# A nanobody against a secreted protein from Halobacteria

The surface this nanobody covers is built mostly from loops, with hydrophobic side chains and a tyrosine lying among acidic residues. It belongs to a secreted protein from Halobacteria, and the sequence may represent just one domain. All structures and binding effects described here are computed, and none has been measured.

Target sequence: MKRRNVLRVIGSTVAASLAGCTDASNSNAQSGSGVNIKTTKSVLEKYQSSQKALDDGYQNLDVCIDKLGKPFVNPEFTELSYDQPQVLFYQKTTSGELELAGAEWFVPAESTDEPPELFGEEDRMTLKGPMEGHYPDQPRHYGLHGWLFSENPNGQFAKFNPNITC

Starting nanobody: QVKLQQSGGGLVQPGGSLRLSCAASESISSVLALGWYRQAPGNQRELVATILYDDSTNYADSVKGRFTISRDNAKNTVYLQMNNLEPGDTAVYYCNLLRIRRYFPLDRYWGQGTQVTVSS

The two are predicted to dock like this:
């Protein structure tokens, strides 16, 4: 049935093998330098299908976290890239289907000397942090939540979306 | 390696109650989630209930109001209290522990399974 073990994620973070700053101009997995939020949303639209996320290596954690939703994580995404958020957040509709609500990008604090940035000049966002992990043993990290597919009364890039309930 | 030892279960009449227990070999106070799954013959394993690190809980629609997940950190044990049992609750029940390790992939561990049979 499943071809691999249950997802293993170190604090929803990548290994310390990140080589510092991401070179956005030279990667298939672009860091988002020069890429605006509208383009980012368009590229991630494919993940309205949670099956497409699974096909691309995201793994369903089978949990729901209030104000965040149902996280799908991809431990293979080790660099900051606008089109490769490490976490996708879903919520369940009344029909039982999963609806994409948002995404999270992050890097471990030890992998960078400065808060990294995402998106192009007009949309530029500095990742928040360094912040302590949310669970024991989760390392300090920089992160950005983007509620690109749901309304968030606290703002599109606020940490929590109160409209997302478990 | 976390080991999960399940206990409880058995045969019960419709309307009855059972409590399942799952004891972990390590502390459960720091895990991301503990959960119960069930699998009836010929069906896929389905999530029944979860309890997170902050004690928030979630339930499958089919068991809401009848089942309660809880934990006792001092005993490293997670429980599933099952009330108002129905024949459709007949399945093997598995506890599950989901842990995030600092520099390693997420670890998921399973108990050995406990049969619950609801029949008149």
């Amino acid at each position: 049935m499943k071809r691999r073990n249950v997802l293993r994620v170190i604090g929803s973070t990548v290994a310390a093998s990140l080589a510092g700053c991401t070179d956005a101009s030279n990667s298939n997995a672009q860091s988002g330098s020069g890429v605006n939020i509208k383009t980012t949303k368009s590229v991630l639209e494919k993940y309205q299908s949670s099956q497409k996320a699974l096909d691309d290596g995201y793994q369903n954690l089978d949990v729901c976290i209030d104000k965040l939703g149902k996280p799908f994580v991809n431990p293979e995404f080790t660099e900051l890239s606008y089109d490769q958020p490490q976490v996708l957040f879903y919520q369940k509709t009344t029909s039982g289907e999963l609806e994409l609500a948002g995404a999270e990008w992050f890097v471990p604090a030890e992998s960078t000397d400065e808060p990294p940035e995402l998106f192009g000049e007009e949309d530029r966002m500095t990742l928040k942090g360094p912040m302590e992990g949310h669970y024991p043993d989760q390392p300090r990290h920089y992160g950005l939540h983007g509620w690109l597919f749901s309304e968030n009364p606290n703002g599109q890039f606020a940490k929590f979306n109160p409209n997302i309930t478990c | 390696q976390v080991k999960l030892q399940q206990s409880g279960g058995g045969l019960v009449q419709p309307g009855g109650s059972l409590r399942l227990s799952c004891a972990a070999s390590e502390s459960i106070s720091s895990v991301l989630a503990l959960g119960w799954y069930r699998q009836a013959p010929g069906n896929q394993r389905e999530l029944v209930a979860t309890i997170l690190y902050d004690d928030s809980t979630n339930y499958a629609d089919s068991v809401k109001g009848r089942f309660t997940i809880s934990r006792d950190n001092a005993k490293n044990t997670v429980y599933l209290q099952m009330n108002n049992l129905e024949p459709g609750d007949t399945a093997v029940y598995y506890c599950n522990l989901l842990r995030i390790r600092r520099y390693f992939p997420l670890d998921r561990y399973w108990g050995q399974g406990t049969q619950v049979t609801v029949s008149s």

Numbering runs sequentially along each chain, without an antibody scheme. At the start, the binder's Leu32, Tyr53 and Ile100 gather around target Tyr135, with Ser30 against the neighboring Pro136. Binder Leu52 covers target Val63 and Ile65, while framework residues Tyr37 and Leu47 meet target Asp62. Binder Arg108 hydrogen-bonds to the backbone of target Leu61.

Every mutation is made in the binder and compared with the parent, meaning the best design up to that point.

## Phenylalanine 104 to tyrosine

Once phenylalanine 104 becomes tyrosine, the predicted interaction is about as strong as the parent's. This CDR3 phenylalanine has no consistent partner, whereas the tyrosine lies against target Pro75 and Phe106. The binder also repositions, so the new contacts may be a trade rather than an addition. We keep the starting design.

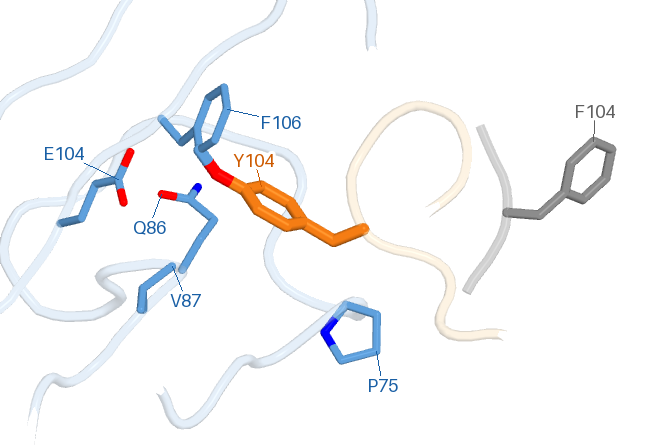
Phenylalanine 104 to tyrosine, with the old binder overlaid on the new pose, the old side chain gray, the new one orange, and target Pro75, Gln86, Val87, Glu104 and Phe106 blue. Only one of the repeated predictions is pictured each time, with dashes for its possible hydrogen bonds; the discussion ignores those that don't recur across predictions.

## Tyrosine 103 to glycine

For tyrosine 103 to glycine, the prediction is no real difference. The CDR3 tyrosine only grazes target Glu110, and the glycine, with the binder sitting somewhat differently, only grazes target Phe106. The ring apparently contributes little in this parent, which we retain.

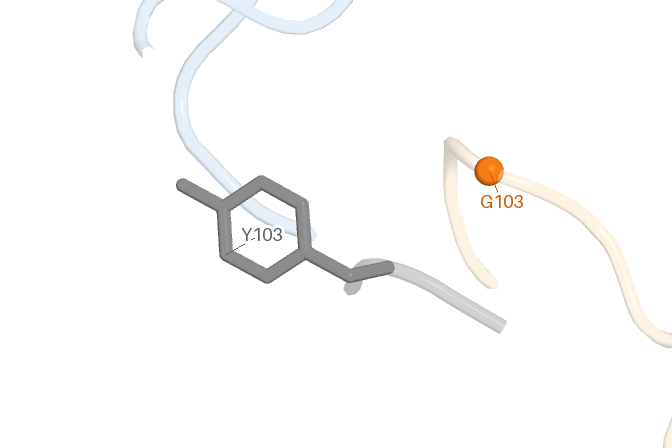
Tyrosine 103 to glycine, with the old binder overlaid on the new pose and no target residue near enough to draw.

## Tyrosine 103 to glutamine

Tyrosine 103 to glutamine appears to leave predicted binding unchanged. The glutamine rests against target Phe106, replacing the marginal contact with Glu110. Since an aromatic ring, a polar amide and no side chain all fare alike, this position seems permissive. The parent stays.

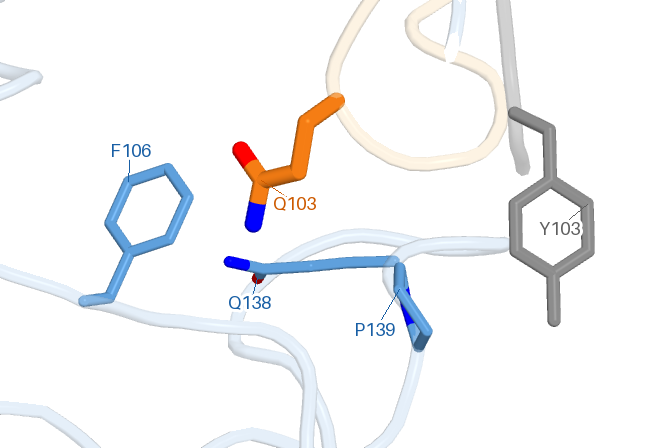
Tyrosine 103 to glutamine, with the old binder overlaid on the new pose, beside target Phe106, Gln138 and Pro139.

## Aspartate 107 to leucine and arginine 108 to glutamate

With aspartate 107 changed to leucine and arginine 108 to glutamate, the predicted interaction is severely undermined. In the parent's CDR3, Asp107 has no stable partner and Arg108 bonds to the backbone of target Leu61. The mutant cannot be placed reliably on the target. Glutamate cannot donate that hydrogen bond and could be repelled by target Asp62, but the pair does not separate this from the leucine's effect. Both are dropped.

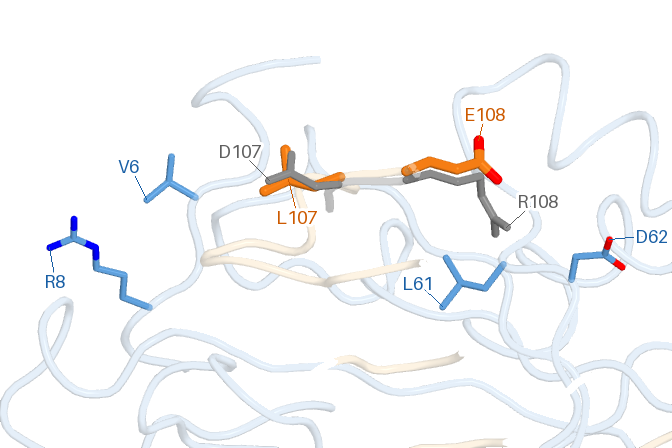
Aspartate 107 to leucine and arginine 108 to glutamate, with target Val6, Arg8, Leu61 and Asp62.

## Serine 30 to tryptophan

Serine 30 to tryptophan is computed to be a draw. The CDR1 serine touches target Pro136, and the indole extends that contact to Tyr135. There is evidently room for a large ring, but covering more surface here brings no clear benefit, so we keep serine.

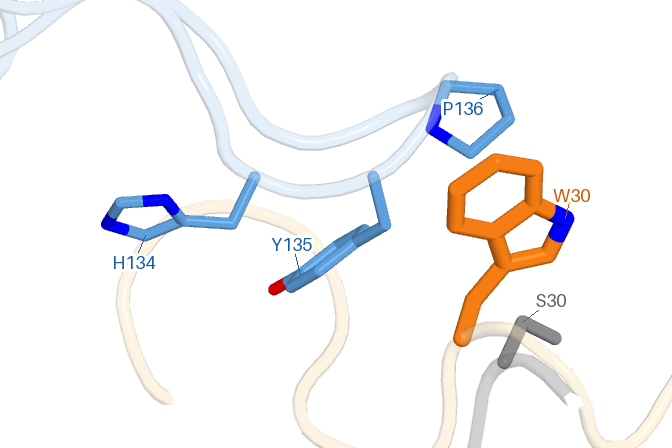
Serine 30 to tryptophan, beside target His134, Tyr135 and Pro136.

## Tyrosine 53 to arginine

Tyrosine 53 to arginine seems to have no appreciable effect on modelled binding. The CDR2 arginine preserves the contact with target Tyr135 and adds a hydrogen bond to the His134 backbone, while binder Arg101 gains a salt bridge to target Asp137. These polar gains may only repay the cost of removing water from the charges. The parent is unchanged.

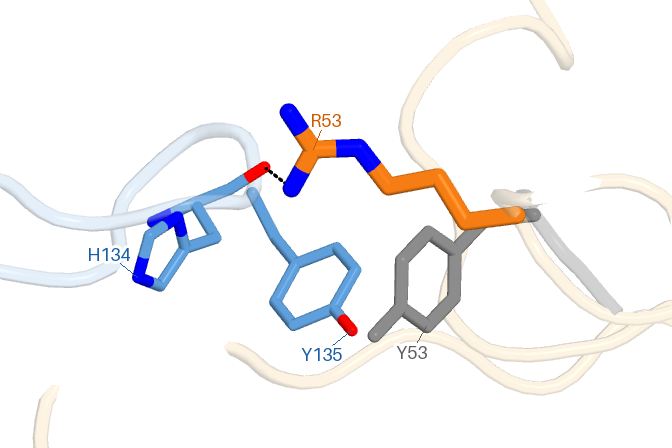
Tyrosine 53 to arginine, beside target His134 and Tyr135.

## Asparagine 58 to arginine

When asparagine 58 becomes arginine, the predicted interaction holds at the parent's level. The CDR2 asparagine brushes target Cys64 and Cys166, whereas arginine lies against Cys166 and forms a salt bridge with Asp66. Ion pairs at the edge of an interface are often worth little, which may be the case here. Asparagine stays.

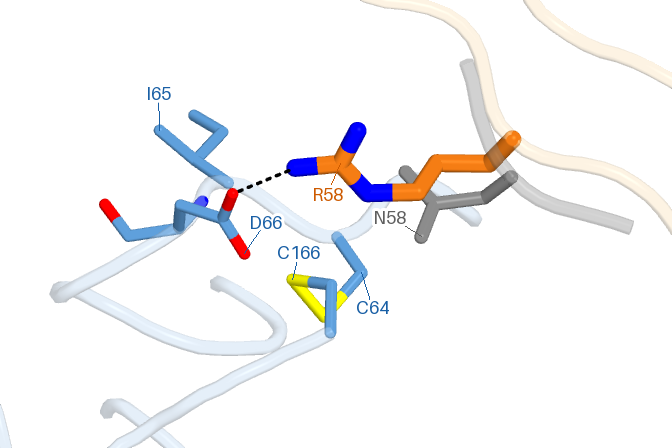
Asparagine 58 to arginine, with target Cys64, Ile65, Asp66 and Cys166.

## Arginine 108 to lysine

For arginine 108 to lysine, the prediction is weaker binding. Lysine keeps the charge but loses the hydrogen bond to the backbone of target Leu61, and only skims Asn60 and Asp62. The reach and multiple donors of the guanidinium group probably matter more than charge alone. We keep arginine.

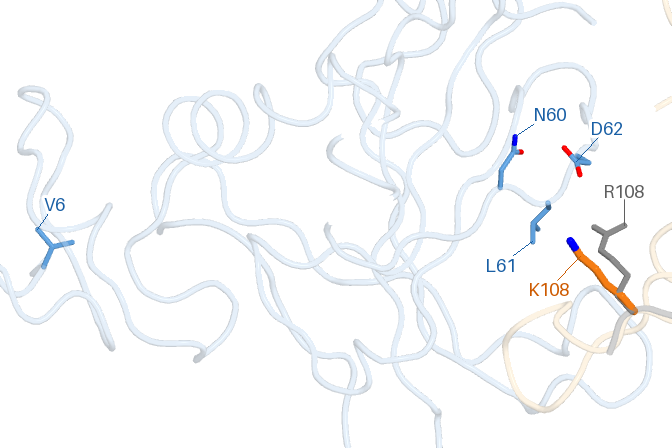
Arginine 108 to lysine, with target Val6, Asn60, Leu61 and Asp62.

## Aspartate 107 to asparagine

Aspartate 107 to asparagine appears neutral for predicted binding, and the parent stands. Neither side chain engages the target consistently. The charge at 107 therefore seems dispensable, which casts suspicion on Glu108 in the earlier double mutant, although Leu107 is never tested alone.

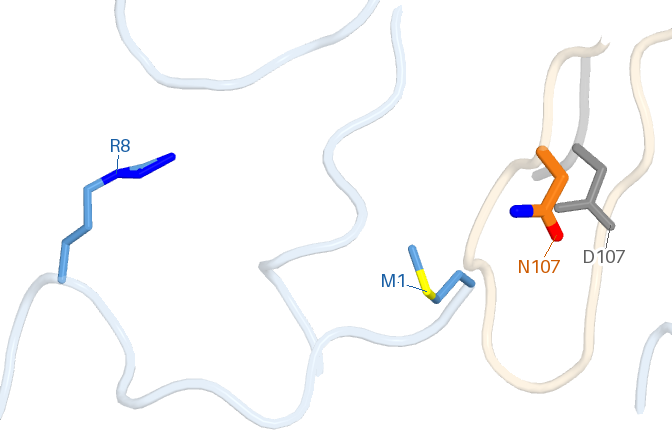
Aspartate 107 to asparagine, with target Met1 and Arg8.

## Leucine 32 to glutamate

Once leucine 32 becomes glutamate, the modelled interaction is greatly weakened. Both side chains reach from CDR1 to target Tyr135, so the contact survives while its chemistry changes. The likely cost is shielding a carboxylate from water with no positive partner on the target. We discard the mutation.

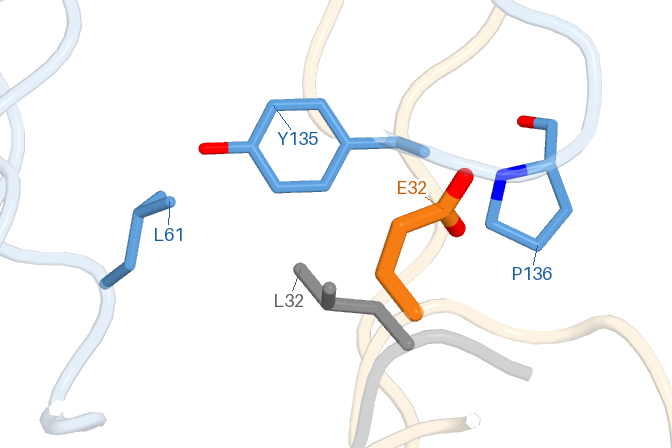
Leucine 32 to glutamate, with target Leu61, Tyr135 and Pro136.

## Serine 30 to isoleucine and leucine 32 to phenylalanine

For serine 30 to isoleucine together with leucine 32 to phenylalanine, the prediction is far stronger binding. Where Ser30 lay against target Pro136, Ile30 only brushes Pro136 and Asp137. Phe32 keeps the leucine's contact with target Tyr135 and also reaches Leu61 and Val63, spanning two loops.

Elsewhere, binder Tyr53 meets target His134, binder Phe104 meets target Val87, and binder Arg99 forms a salt bridge with target Asp137. The larger ring filling a hydrophobic patch is a plausible explanation, but neither mutation is tested alone, so the gain belongs to the pair. This design becomes the parent.

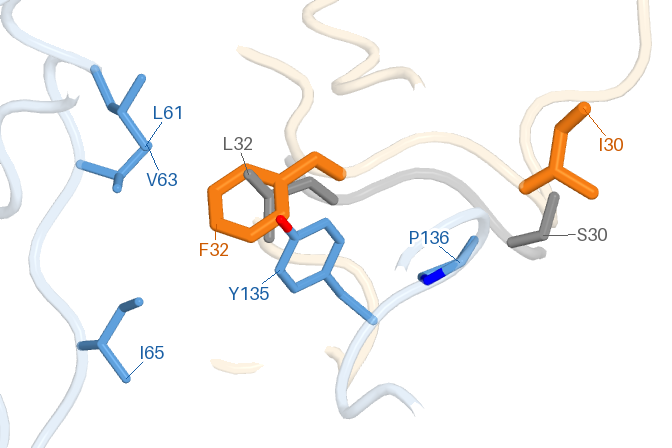
Serine 30 to isoleucine and leucine 32 to phenylalanine, with target Leu61, Val63, Ile65, Tyr135 and Pro136.

## Alanine 33 to arginine

Alanine 33 to arginine appears to impair predicted binding. The CDR1 alanine is just within reach of target Val63, while the arginine leans on it and hydrogen-bonds to the Leu61 backbone. Binder Arg108 loses its own bond to that backbone and turns to target Gln59. The new arginine seems to displace a useful interaction while bringing charge to a hydrophobic spot. Alanine stays.

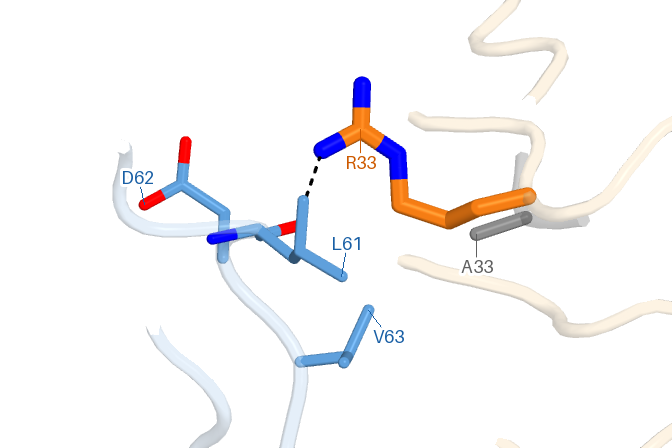
Alanine 33 to arginine, beside target Leu61, Asp62 and Val63.

## Phenylalanine 32 to lysine

With phenylalanine 32 changed to lysine, the predicted interaction is badly undermined. The ring that joins target Leu61, Val63 and Tyr135 is gone, and no dependable binding position emerges. Both charges have now fared poorly at 32, suggesting that this patch needs a nonpolar partner. We retain phenylalanine.

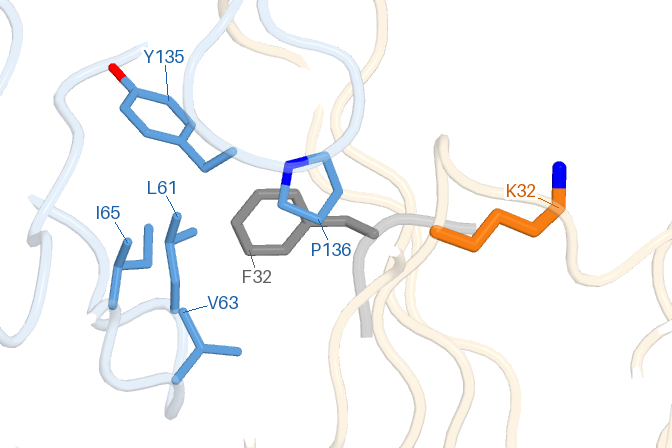
Phenylalanine 32 to lysine, with target Leu61, Val63, Ile65, Tyr135 and Pro136.

## Leucine 52 to tryptophan

Leucine 52 to tryptophan is computed to bind far more weakly. The CDR2 leucine sits on target Val63, and the tryptophan spreads onto Cys64 and Ile65 as well. However, binder Phe32 loses target Leu61 and Val63, and binder Tyr37 moves its hydrogen bond from the side chain of target Asp62 to the backbone. New contacts from binder Pro105 to target Leu61 and binder Leu106 to target Pro75 do not compensate. The indole probably crowds its neighbors out of place, and we keep leucine.

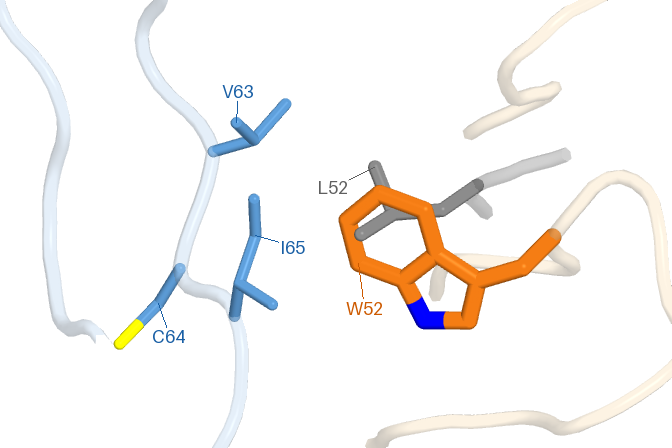
Leucine 52 to tryptophan, beside target Val63, Cys64 and Ile65.

## Phenylalanine 104 to tyrosine in the current parent

Phenylalanine 104 to tyrosine again appears to leave predicted binding as it is. In this parent, the ring is seated against target Val73, Pro75, Gln86, Val87 and Phe106, and tyrosine touches the same residues. The hydroxyl seems to be accommodated without contributing, so phenylalanine stays.

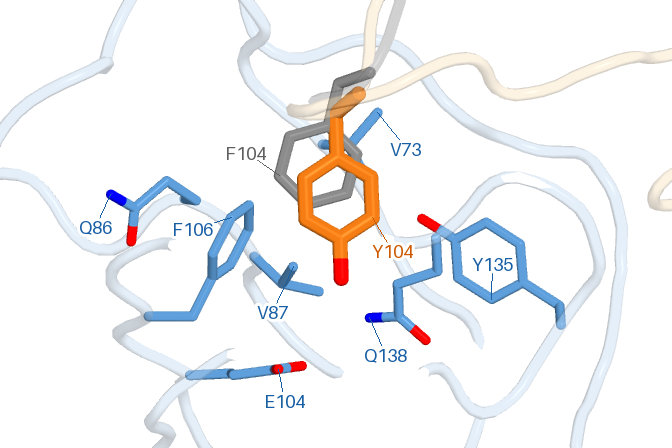
Phenylalanine 104 to tyrosine, with target Val73, Gln86, Val87, Glu104, Phe106, Tyr135 and Gln138.

## Leucine 106 to valine

Once leucine 106 becomes valine, the predicted interaction is strengthened. The CDR3 leucine contacts target Gln59, Leu61 and Val73, whereas valine contacts Gln59 and Pro75, and binder Pro105 settles onto target Leu61. Meanwhile, binder Tyr53 loses target His134, binder Leu98 loses target Leu61, and the salt bridge from binder Arg99 to target Asp137 disappears. A shorter side chain may let the loop sit more comfortably, but the contacts alone do not explain the gain. Val106 is carried forward.

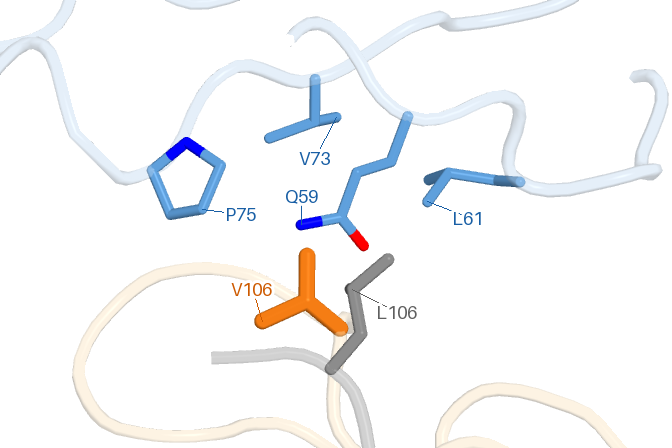
Leucine 106 to valine, with target Gln59, Leu61, Val73 and Pro75.

## Arginine 108 to isoleucine

For arginine 108 to isoleucine, the prediction is much weaker binding. Here the arginine both bonds to the backbone of target Leu61 and forms a salt bridge with Asp62. Isoleucine can do neither and finds no lasting contact, and binder Asn58 also loses a hydrogen bond to the backbone of target Cys64. Together with the lysine result, this suggests that arginine anchors the target loop. We keep it.

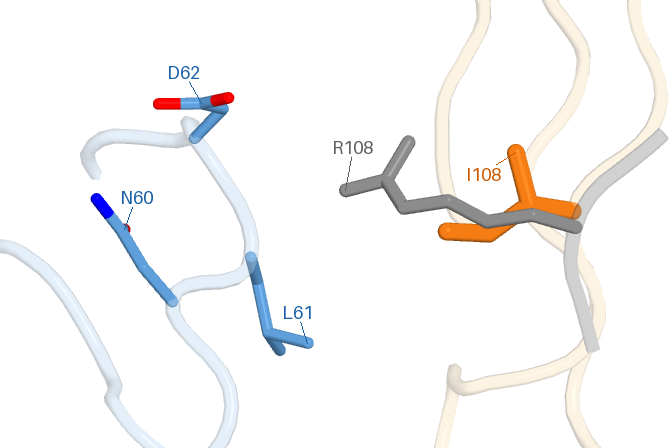
Arginine 108 to isoleucine, beside target Asn60, Leu61 and Asp62.

## Proline 105 to arginine

Proline 105 to arginine appears to improve predicted binding. The proline lies against target Leu61 and Tyr135, while the arginine merely grazes Pro75, so the benefit is probably indirect. Binder Arg99 regains its salt bridge with target Asp137, and binder Ile100 and Phe104 pick up target Leu61 and Val87, respectively. In exchange, binder Phe32, Leu47 and Tyr53 lose target Val63, Asp62 and Pro136, respectively. Removing the proline's backbone constraint may let CDR3 settle differently, and added positive charge may suit the acidic surface. The mutation is kept.

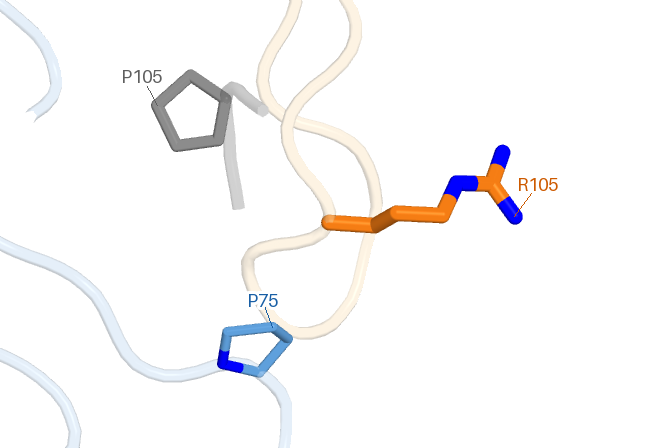
Proline 105 to arginine, with the old binder overlaid on the new pose, near target Pro75.

## The resulting design and what the target favors

The best design carries serine 30 to isoleucine, leucine 32 to phenylalanine, proline 105 to arginine and leucine 106 to valine. It is predicted to bind far better than the starting nanobody, with a confidently modelled interface.

Final nanobody: QVKLQQSGGGLVQPGGSLRLSCAASESISIVFALGWYRQAPGNQRELVATILYDDSTNYADSVKGRFTISRDNAKNTVYLQMNNLEPGDTAVYYCNLLRIRRYFRVDRYWGQGTQVTVSS

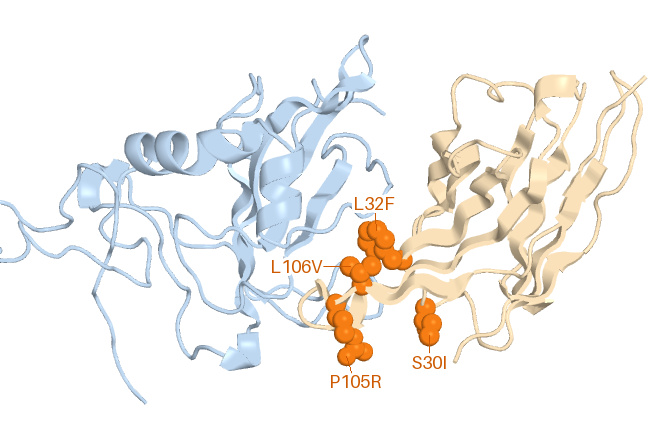
The whole final complex, with the target pale blue, the binder pale orange, and side chains that differ from the start as orange spheres.

The predictions favor nonpolar cover over target Leu61, Val63 and Tyr135. Binder Phe32 and Ile100 each span Leu61 and Tyr135, supported by Leu98 and Val106 on Leu61, Leu52 on Val63 and Tyr53 on Tyr135. Position 32 wants a hydrophobic side chain, and the best result there is phenylalanine paired with Ile30. Valine is favored over leucine at 106, and arginine over proline at 105. At 104, either phenylalanine or tyrosine suits the patch around target Val73, Val87 and Phe106.

Among the polar contacts, the clearest preference is for arginine at 108, bonded to the backbone of target Leu61. Binder Tyr37 hydrogen-bonds to target Asp62, Asn58 to the Cys64 backbone and Tyr103 to Glu110. Binder Arg99 and Arg102 pair with target Asp137 and Glu110. These other bonds are not individually shown to be necessary, and positions 58 and 103 tolerate substitution in the starting design.

The predictions argue against either charge at 32, arginine at 33, tryptophan at 52 and replacing Arg108, even with lysine. Extra contacts at the margins bring little by themselves, and a larger side chain is disfavored where it disturbs the hydrophobic center or the arginine anchor.